The starting design was a 66-residue helical minibinder set against a DUF1877 family protein from Pseudoalteromonas.

Target sequence: MSMIASLKSISESQLSEMIEAPSKLVSYLYDDESGKVCVMDKAWHGIHFLLNGSAWSSVSIEGSIFLGGVPVSDEDVGYGPARYFTAEQTKEISAGLQKISENDLLVKYLSLVEEPEIYPGFEDNEVDRNYITQNFAHLKTFVEGLAKSGDCLLSFMH

Starting binder: VPRAEEFAEAFKNAKTVKSRVKVYKLMEATGLSKRRMAELFKPDPELWEEFKKFAKEEMGEDFDGV

Here is the predicted structure of the unmutated complex.
């Protein structure tokens, strides 16, 4: 089992279309080339923990980016349904993420290493620390771009 | 490209209660409903009974009648 998180941009009008006709969602997520994609790979649960201080709970809207949002439909797009955030919520997420430096994120890194429920698990070494911070920097840049363009955000596991 | 069926295989192959708890929590975190979880396990009746017992004993979740 290999669980990868990805984020994809979607316009407000396209999101409305997908909510009305969910059968087109899988083709949009995997085959459409017009939306911007950020592949978060296996960094998602580690970043979730560092933003929220726990494996499964969220304490902020930016902390909910991987496990929160509203399901577009009940259909599995990979591992479960895709979830969306509105354009306004995407701006709020970006504002929250921009307040956090890579060094700020790593303050609780040793707690992450010790947390048994984190997928896939992380070790106390420079490779894993850099994996986390590099993916967090990409996340911040991606969401900021969506916030500036007024796009909605899709979050899904595949 | 649905992959949620892989959760049932991961649960079957998990060797400890802790690893099974992790698989269960991953299923919840991806947004699978109890009904959808049941659909993943029911095709293997022995695994389904094992999963129901696990969910009740370890997660406090009742899958009877799902």
């Amino acid at each position: 089992m290999s669980m990868i998180a990805s984020l994809k941009s979607i316009s407000e009008s396209q999101l409305s279309e997908m909510i009305e006709a969910p059968s087109k969602l899988v083709s949009y997520l995997y085959d459409d080339e017009s939306g911007k994609v950020c592949v978060m790979d296996k960094a998602w649960h580690g970043i979730h923990f560092l933003l929220n201080g726990s494996a499964w709970s969220s304490v902020s809207i930016e902390g909910s980016i991987f496990l929160g949002g509203v399901p577009v439909s009940d259909e599995d797009v990979g591992y479960g349904p895709a979830r969306y955030f509105t354009a306004e919520q995407t701006k709020e997420i970006s504002a929250g993420l921009q307040k956090i430096s890579e060094n700020d994120l790593l303050v609780k890194y040793l707690s992450l290493v010790e947390e048994p429920e984190i997928y896939p698990g992380f070790e106390d070494n420079e490779v894993d620390r850099n994996y986390i911070t590099q993916n967090f920097a990409h996340l911040k840049t991606f969401v900021e771009g969506l916030a500036k363009s007024g796009d909605c955000l899709l979050s899904f596991m595949h | 490209v649905p992959r949620a069926e892989e959760f049932a295989e991961a649960f079957k192959n998990a060797k400890t209660v802790k690893s099974r708890v992790k698989v269960y929590k991953l299923m919840e975190a991806t947004g699978l409903s109890k009904r959808r979880m049941a659909e993943l396990f029911k095709p293997d009746p022995e695994l389904w009974e094992e999963f129901k017992k696990f969910a009740k004993e370890e997660m406090g979740e009742d899958f009877d009648g799902v």

The binder's first helix and the loop before it lay against the target's N-terminus and the loop around target Tyr79. Helix 2 covered target Met3, Trp44 and Trp56, while helix 3 reached target Asp76. All structures and binding outcomes here came from a model's predictions, not from measurement. Each variant was built on, and compared with, the best design so far, the incumbent.

## Round 1: K25Y

Binder Lys25, in helix 2, lay against target Trp56 and formed a salt bridge with target Glu117. Here's what K25Y did: it lowered predicted affinity, and was dropped. The tyrosine kept only the tryptophan contact, and binder Leu26 lost target Tyr119. The missing charge pair was the likely cost.

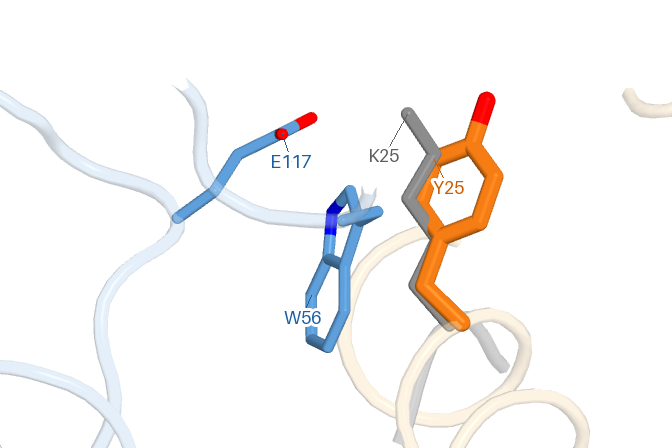
K25Y, with the old side chain in gray, the new one in orange, and target Trp56 and Glu117 in blue. These views use one predicted model apiece and draw its polar contacts as dashes; the text goes by what most predictions agree on, which may be fewer bonds.

## Round 2: R35K

Binder Arg35, in helix 3, had no lasting contact with the target. Against the incumbent, R35K won on predicted affinity and was carried forward. Lysine made no steady contact either, so the interface offered no explanation.

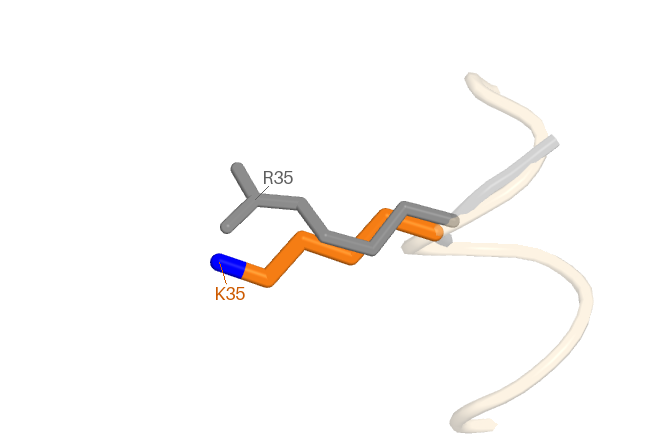
R35K, with no target residue near enough to draw.

## Round 3: A4S

Binder Ala4, in helix 1, shared a backbone hydrogen bond with target Gly78. The model's output for A4S was improved binding, and the change was kept. Serine retained that bond and added others to target Asp76 and the Gly78 backbone, while binder Leu32 settled against target Gly80. A small hydroxyl probably suited this loop's exposed polar groups.

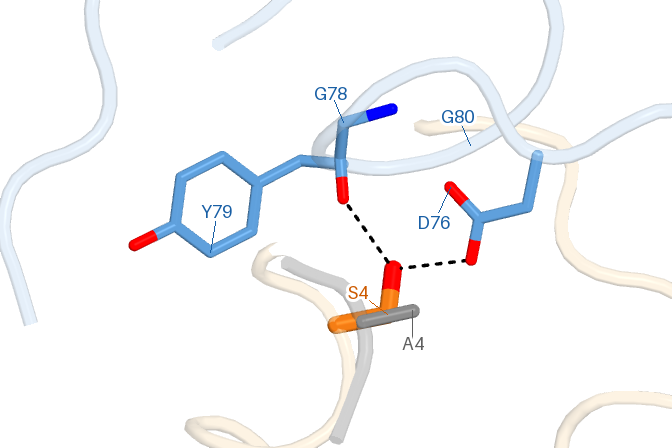
A4S beside target Asp76, Gly78, Tyr79 and Gly80.

## Round 4: S4P, E6K, F7H

In helix 1, binder Ser4 bonded to target Asp76 and Gly78, binder Glu6 bonded to target Tyr79, and binder Phe7 covered target Met1, Met3 and Tyr79. With S4P, E6K and F7H, the complex was predicted to be far less stable, and the incumbent stayed. Those hydrogen bonds vanished, histidine reached only target Tyr79, and binder Arg3 lost its backbone bond to target Gly78. Proline's lack of an amide hydrogen may have contributed, but no change was isolated.

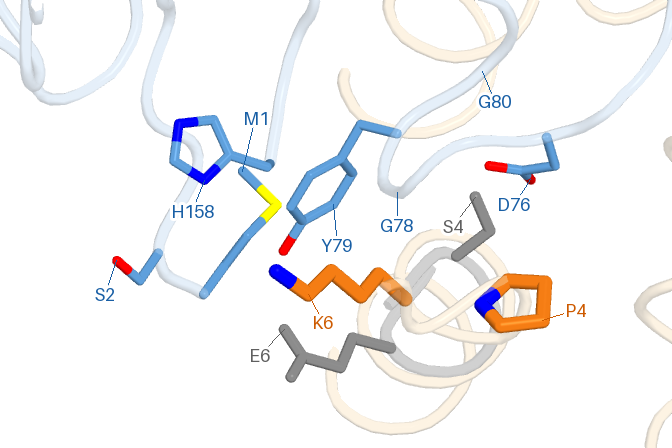
E6K and S4P near target Met1, Asp76, Gly78 and Tyr79.

## Round 5: E6M, F7M, G31F

Binder Glu6 and Phe7 both touched target Met1 and Tyr79, while Gly31, in a binder loop, grazed target Pro81. Together, E6M, F7M and G31F lowered predicted affinity and were discarded. Binder Met7 kept its predecessor's partners and Phe31 gained a patch including target Leu67, Pro81 and Arg83. However, binder Met6 lost the hydrogen bond, and Leu26 slipped off target Trp44 and Tyr119, perhaps outweighing the new packing.

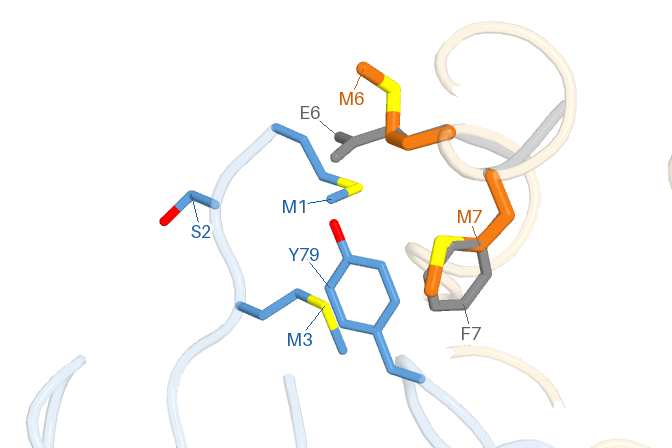
F7M and E6M near target Met1, Met3 and Tyr79.

## Round 6: T30Q

Binder Thr30, at the end of helix 2, rested on target Tyr79. Against the incumbent, T30Q lost on predicted affinity. Glutamine touched target Met3 and Met157 instead, and binder Leu32 left target Gly80. A polar amide was probably a poor match for those greasy methionines.

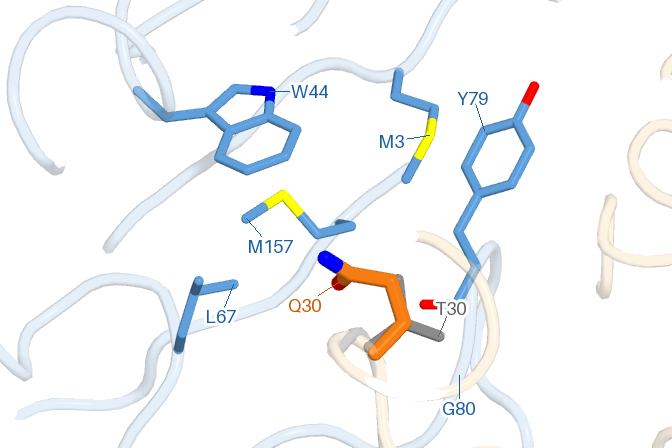
T30Q among target Met3, Trp44, Tyr79 and Met157.

## Round 7: P2H, T30L, L32G

In the binder's loops, Pro2 skimmed target Asp76 and Gly78, and Leu32 met target Gly80; binder Thr30 still touched target Tyr79. For P2H, T30L and L32G, the model returned greatly impaired binding, so none was kept. Binder Leu30 added target Met157, but His2 made no steady contact and Gly32 only brushed target Arg83. Lost packing and a floppier loop could have masked any benefit at position 30.

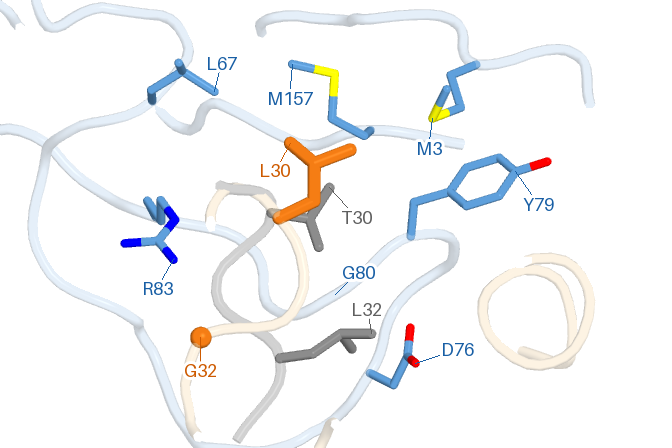
T30L and L32G near target Tyr79, Gly80, Arg83 and Met157.

## Round 8: K22L, L26F, T30F

Along binder helix 2, Lys22 touched target Glu117 and Tyr119 and bonded to the target's Ile118 backbone. Binder Leu26 contacted target Met3, Trp44, Trp56 and Tyr119, and binder Thr30 met target Tyr79. With K22L, L26F and T30F, the complex was predicted to be more stable, and this became the incumbent.

Binder Leu22 lay on target Trp56 and Glu117. Binder Phe26 added target His45, and binder Phe30 spread across target Met3, Trp44, Leu67, Tyr79 and Met157. The rings plausibly filled this hydrophobic surface better, though the credit belonged to the set.

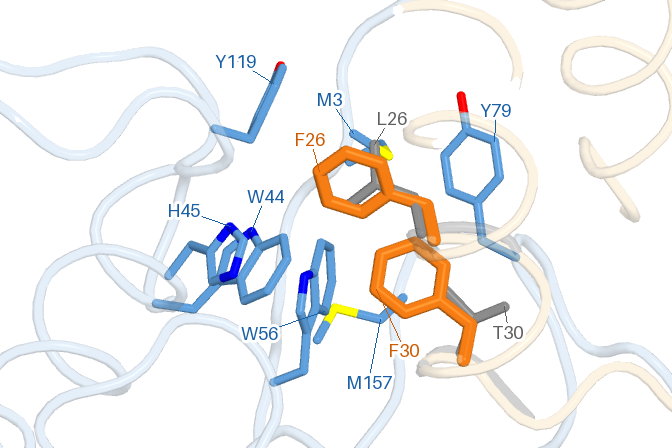
T30F and L26F with target Met3, Trp44, His45, Trp56 and Met157.

## Round 9: A10E

Binder Ala10, in helix 1, now scarcely reached target Met1. A10E left predicted affinity about unchanged and was not adopted. Glutamate made fuller contact with that methionine, apparently to little effect.

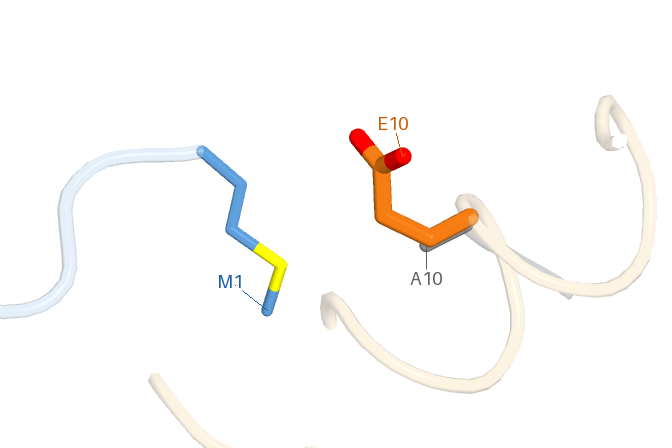
A10E beside target Met1.

## Round 10: F7L

Binder Phe7 sat among target Met1, Met3 and Tyr79. F7L roughly tied with the incumbent on predicted affinity, so phenylalanine stayed. Leucine gave up target Met3, and binder Glu6 shifted its packing from target Tyr79 to Met1. A smaller hydrophobic side chain seemed sufficient.

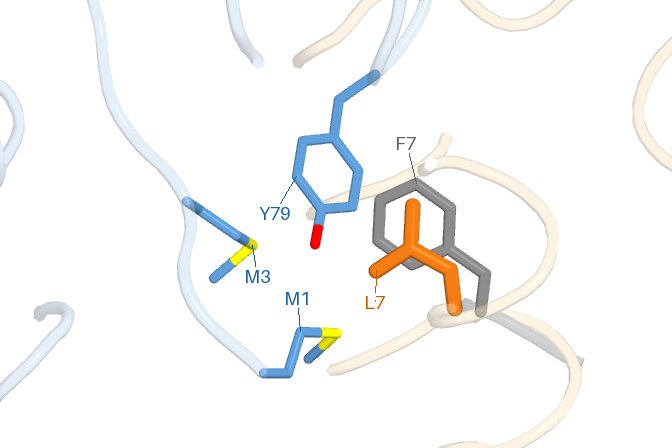
F7L with target Met1, Met3 and Tyr79.

## Round 11: E6D

Binder Glu6 leaned on target Tyr79 and hydrogen-bonded to it. The model's output for E6D was essentially unaltered binding, and the incumbent stood. Aspartate preserved both interactions and also touched target Met1, suggesting that either acid could do the job.

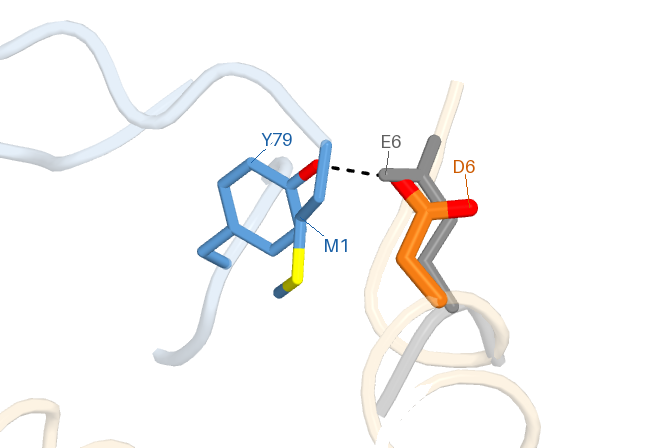
E6D beside target Met1 and Tyr79.

## Round 12: F7K

The ring of binder Phe7 still contacted target Met1, Met3 and Tyr79. With F7K, the complex was expected to be much less stable, and the change was rejected. Lysine lost both methionines. Since leucine had been tolerated, the likely problem was charge in a nonpolar site rather than loss of the ring.

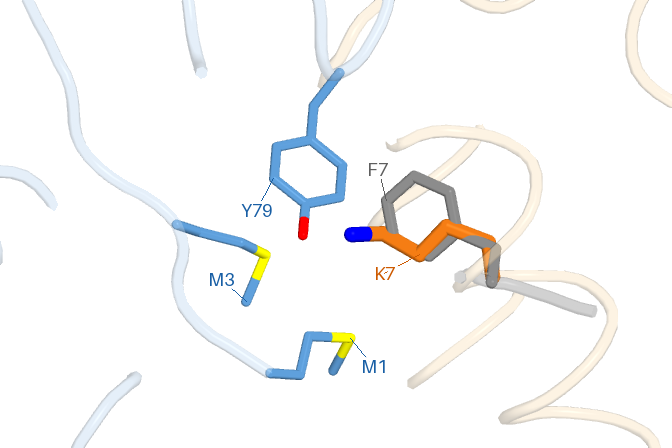
F7K with target Met1, Met3 and Tyr79.

## Round 13: S4F

Binder Ser4 now hydrogen-bonded to target Asp76 and the backbone of target Gly78 and Gly80. S4F sharply lowered predicted affinity and was dropped. Phenylalanine pressed against target Asp76, but only the main-chain bond to Gly78 survived. The ring lacked a hydroxyl and probably crowded the loop.

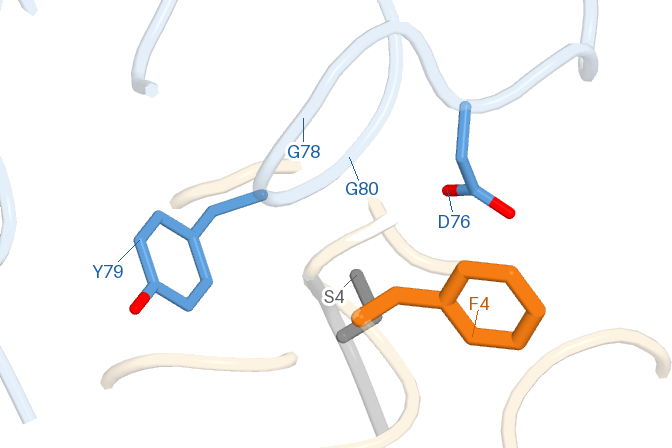
S4F beside target Asp76, Gly78, Tyr79 and Gly80.

## Round 14: P2L, L22D, F30Q

Binder Pro2 grazed target Asp76 and Gly78, binder Leu22 met target Trp56 and Glu117, and binder Phe30 filled the patch around target Met3. Against the incumbent, the variant with P2L, L22D and F30Q lost heavily on predicted affinity. The model could not place it reliably, leaving no contacts to interpret. An acid near target Glu117 and the loss of a hydrophobic ring were both plausible causes.

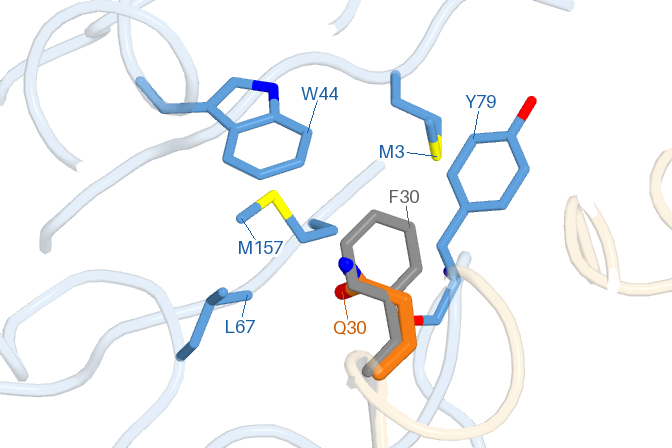
F30Q with target Met3, Trp44, Leu67, Tyr79 and Met157.

## Round 15: R3L, S4M, L22K

Binder Arg3, just before helix 1, hydrogen-bonded to target Ser2, Gly78 and Tyr79. Binder Ser4 held the target's Asp76 loop, and binder Leu22 touched target Trp56 and Glu117. For R3L, S4M and L22K, the model gave severely impaired binding, and the incumbent remained. No trustworthy binding geometry emerged. Earlier designs had docked with Lys22, so suspicion fell mainly on the other two changes.

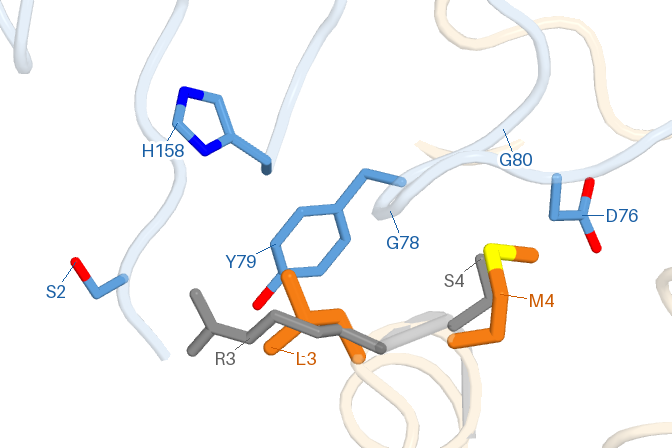
S4M and R3L near target Ser2, Asp76, Gly78 and Tyr79.

## Round 16: R36L

Binder Arg36, in helix 3, formed a salt bridge with target Asp76. With R36L, the modelled complex was about as stable as before, and arginine was retained. Leucine still touched the aspartate, while binder Ser33 gained a hydrogen bond to target Asp74. Perhaps the bridge mattered little, or the new bond compensated.

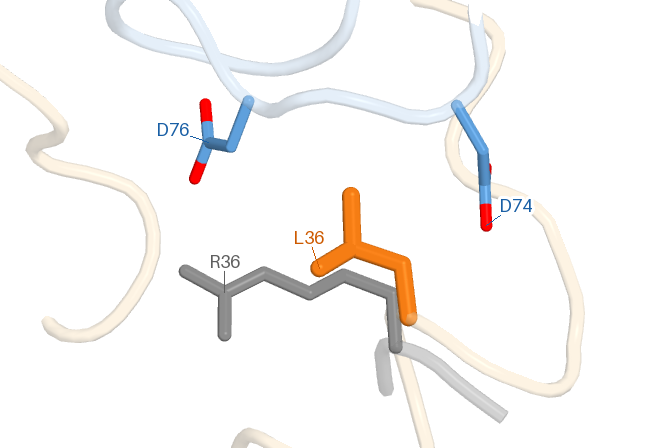
R36L beside target Asp74 and Asp76.

## Round 17: L22Q

Binder Leu22 rested against target Trp56 and Glu117. L22Q kept predicted affinity roughly level and was not carried forward. Glutamine lost the tryptophan but stayed against target Glu117 and bonded to its backbone, apparently an even trade.

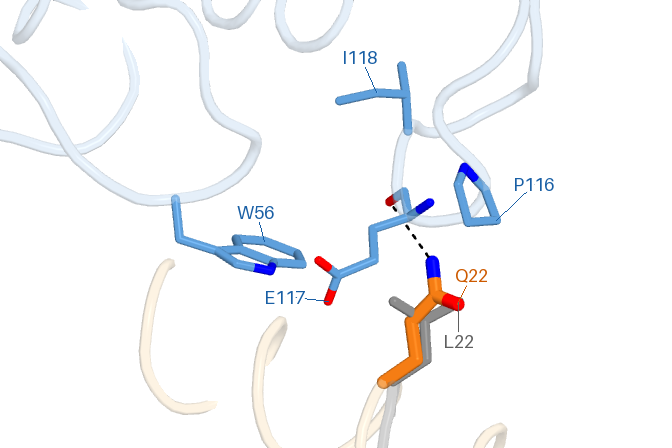
L22Q near target Trp56, Pro116, Glu117 and Ile118.

## The best design and what the predictions favored

The best design came from round 8 and carried A4S, K22L, L26F, T30F and R35K. Its predicted binding was far better than the start's, with a confidently modelled interface.

Final binder: VPRSEEFAEAFKNAKTVKSRVLVYKFMEAFGLSKKRMAELFKPDPELWEEFKKFAKEEMGEDFDGV

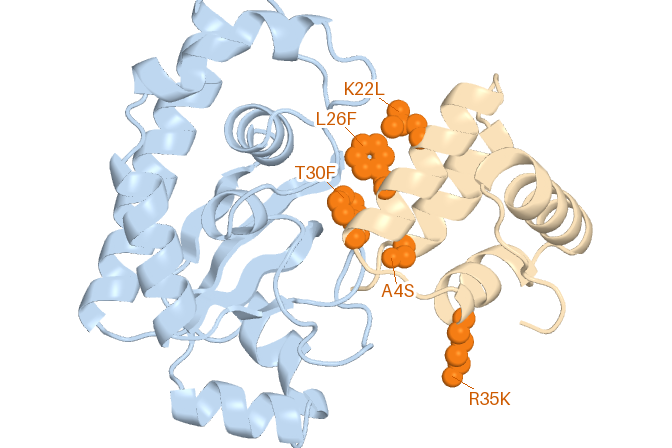
The final complex, with the target pale blue, the binder pale orange and side chains differing from the start as orange spheres.

The predictions favored a polar grip on the target loop from Asp76 to Gly80. On the binder, that meant Arg3, a small hydrogen-bonding serine at position 4, and either acid at position 6.

They also favored hydrophobic cover for the target's methionines and tryptophans: phenylalanine or leucine at binder position 7, and phenylalanines at 26 and 30, which were introduced only together with Leu22. Binder Lys25 was preferred to tyrosine opposite target Glu117, and binder Lys35 helped for no visible reason. Binder positions 10, 22 and 36 tolerated the single changes tried.

The predictions argued against bulk at binder position 4, positive charge at 7, a polar amide at 30, and giving up the salt bridge at 25.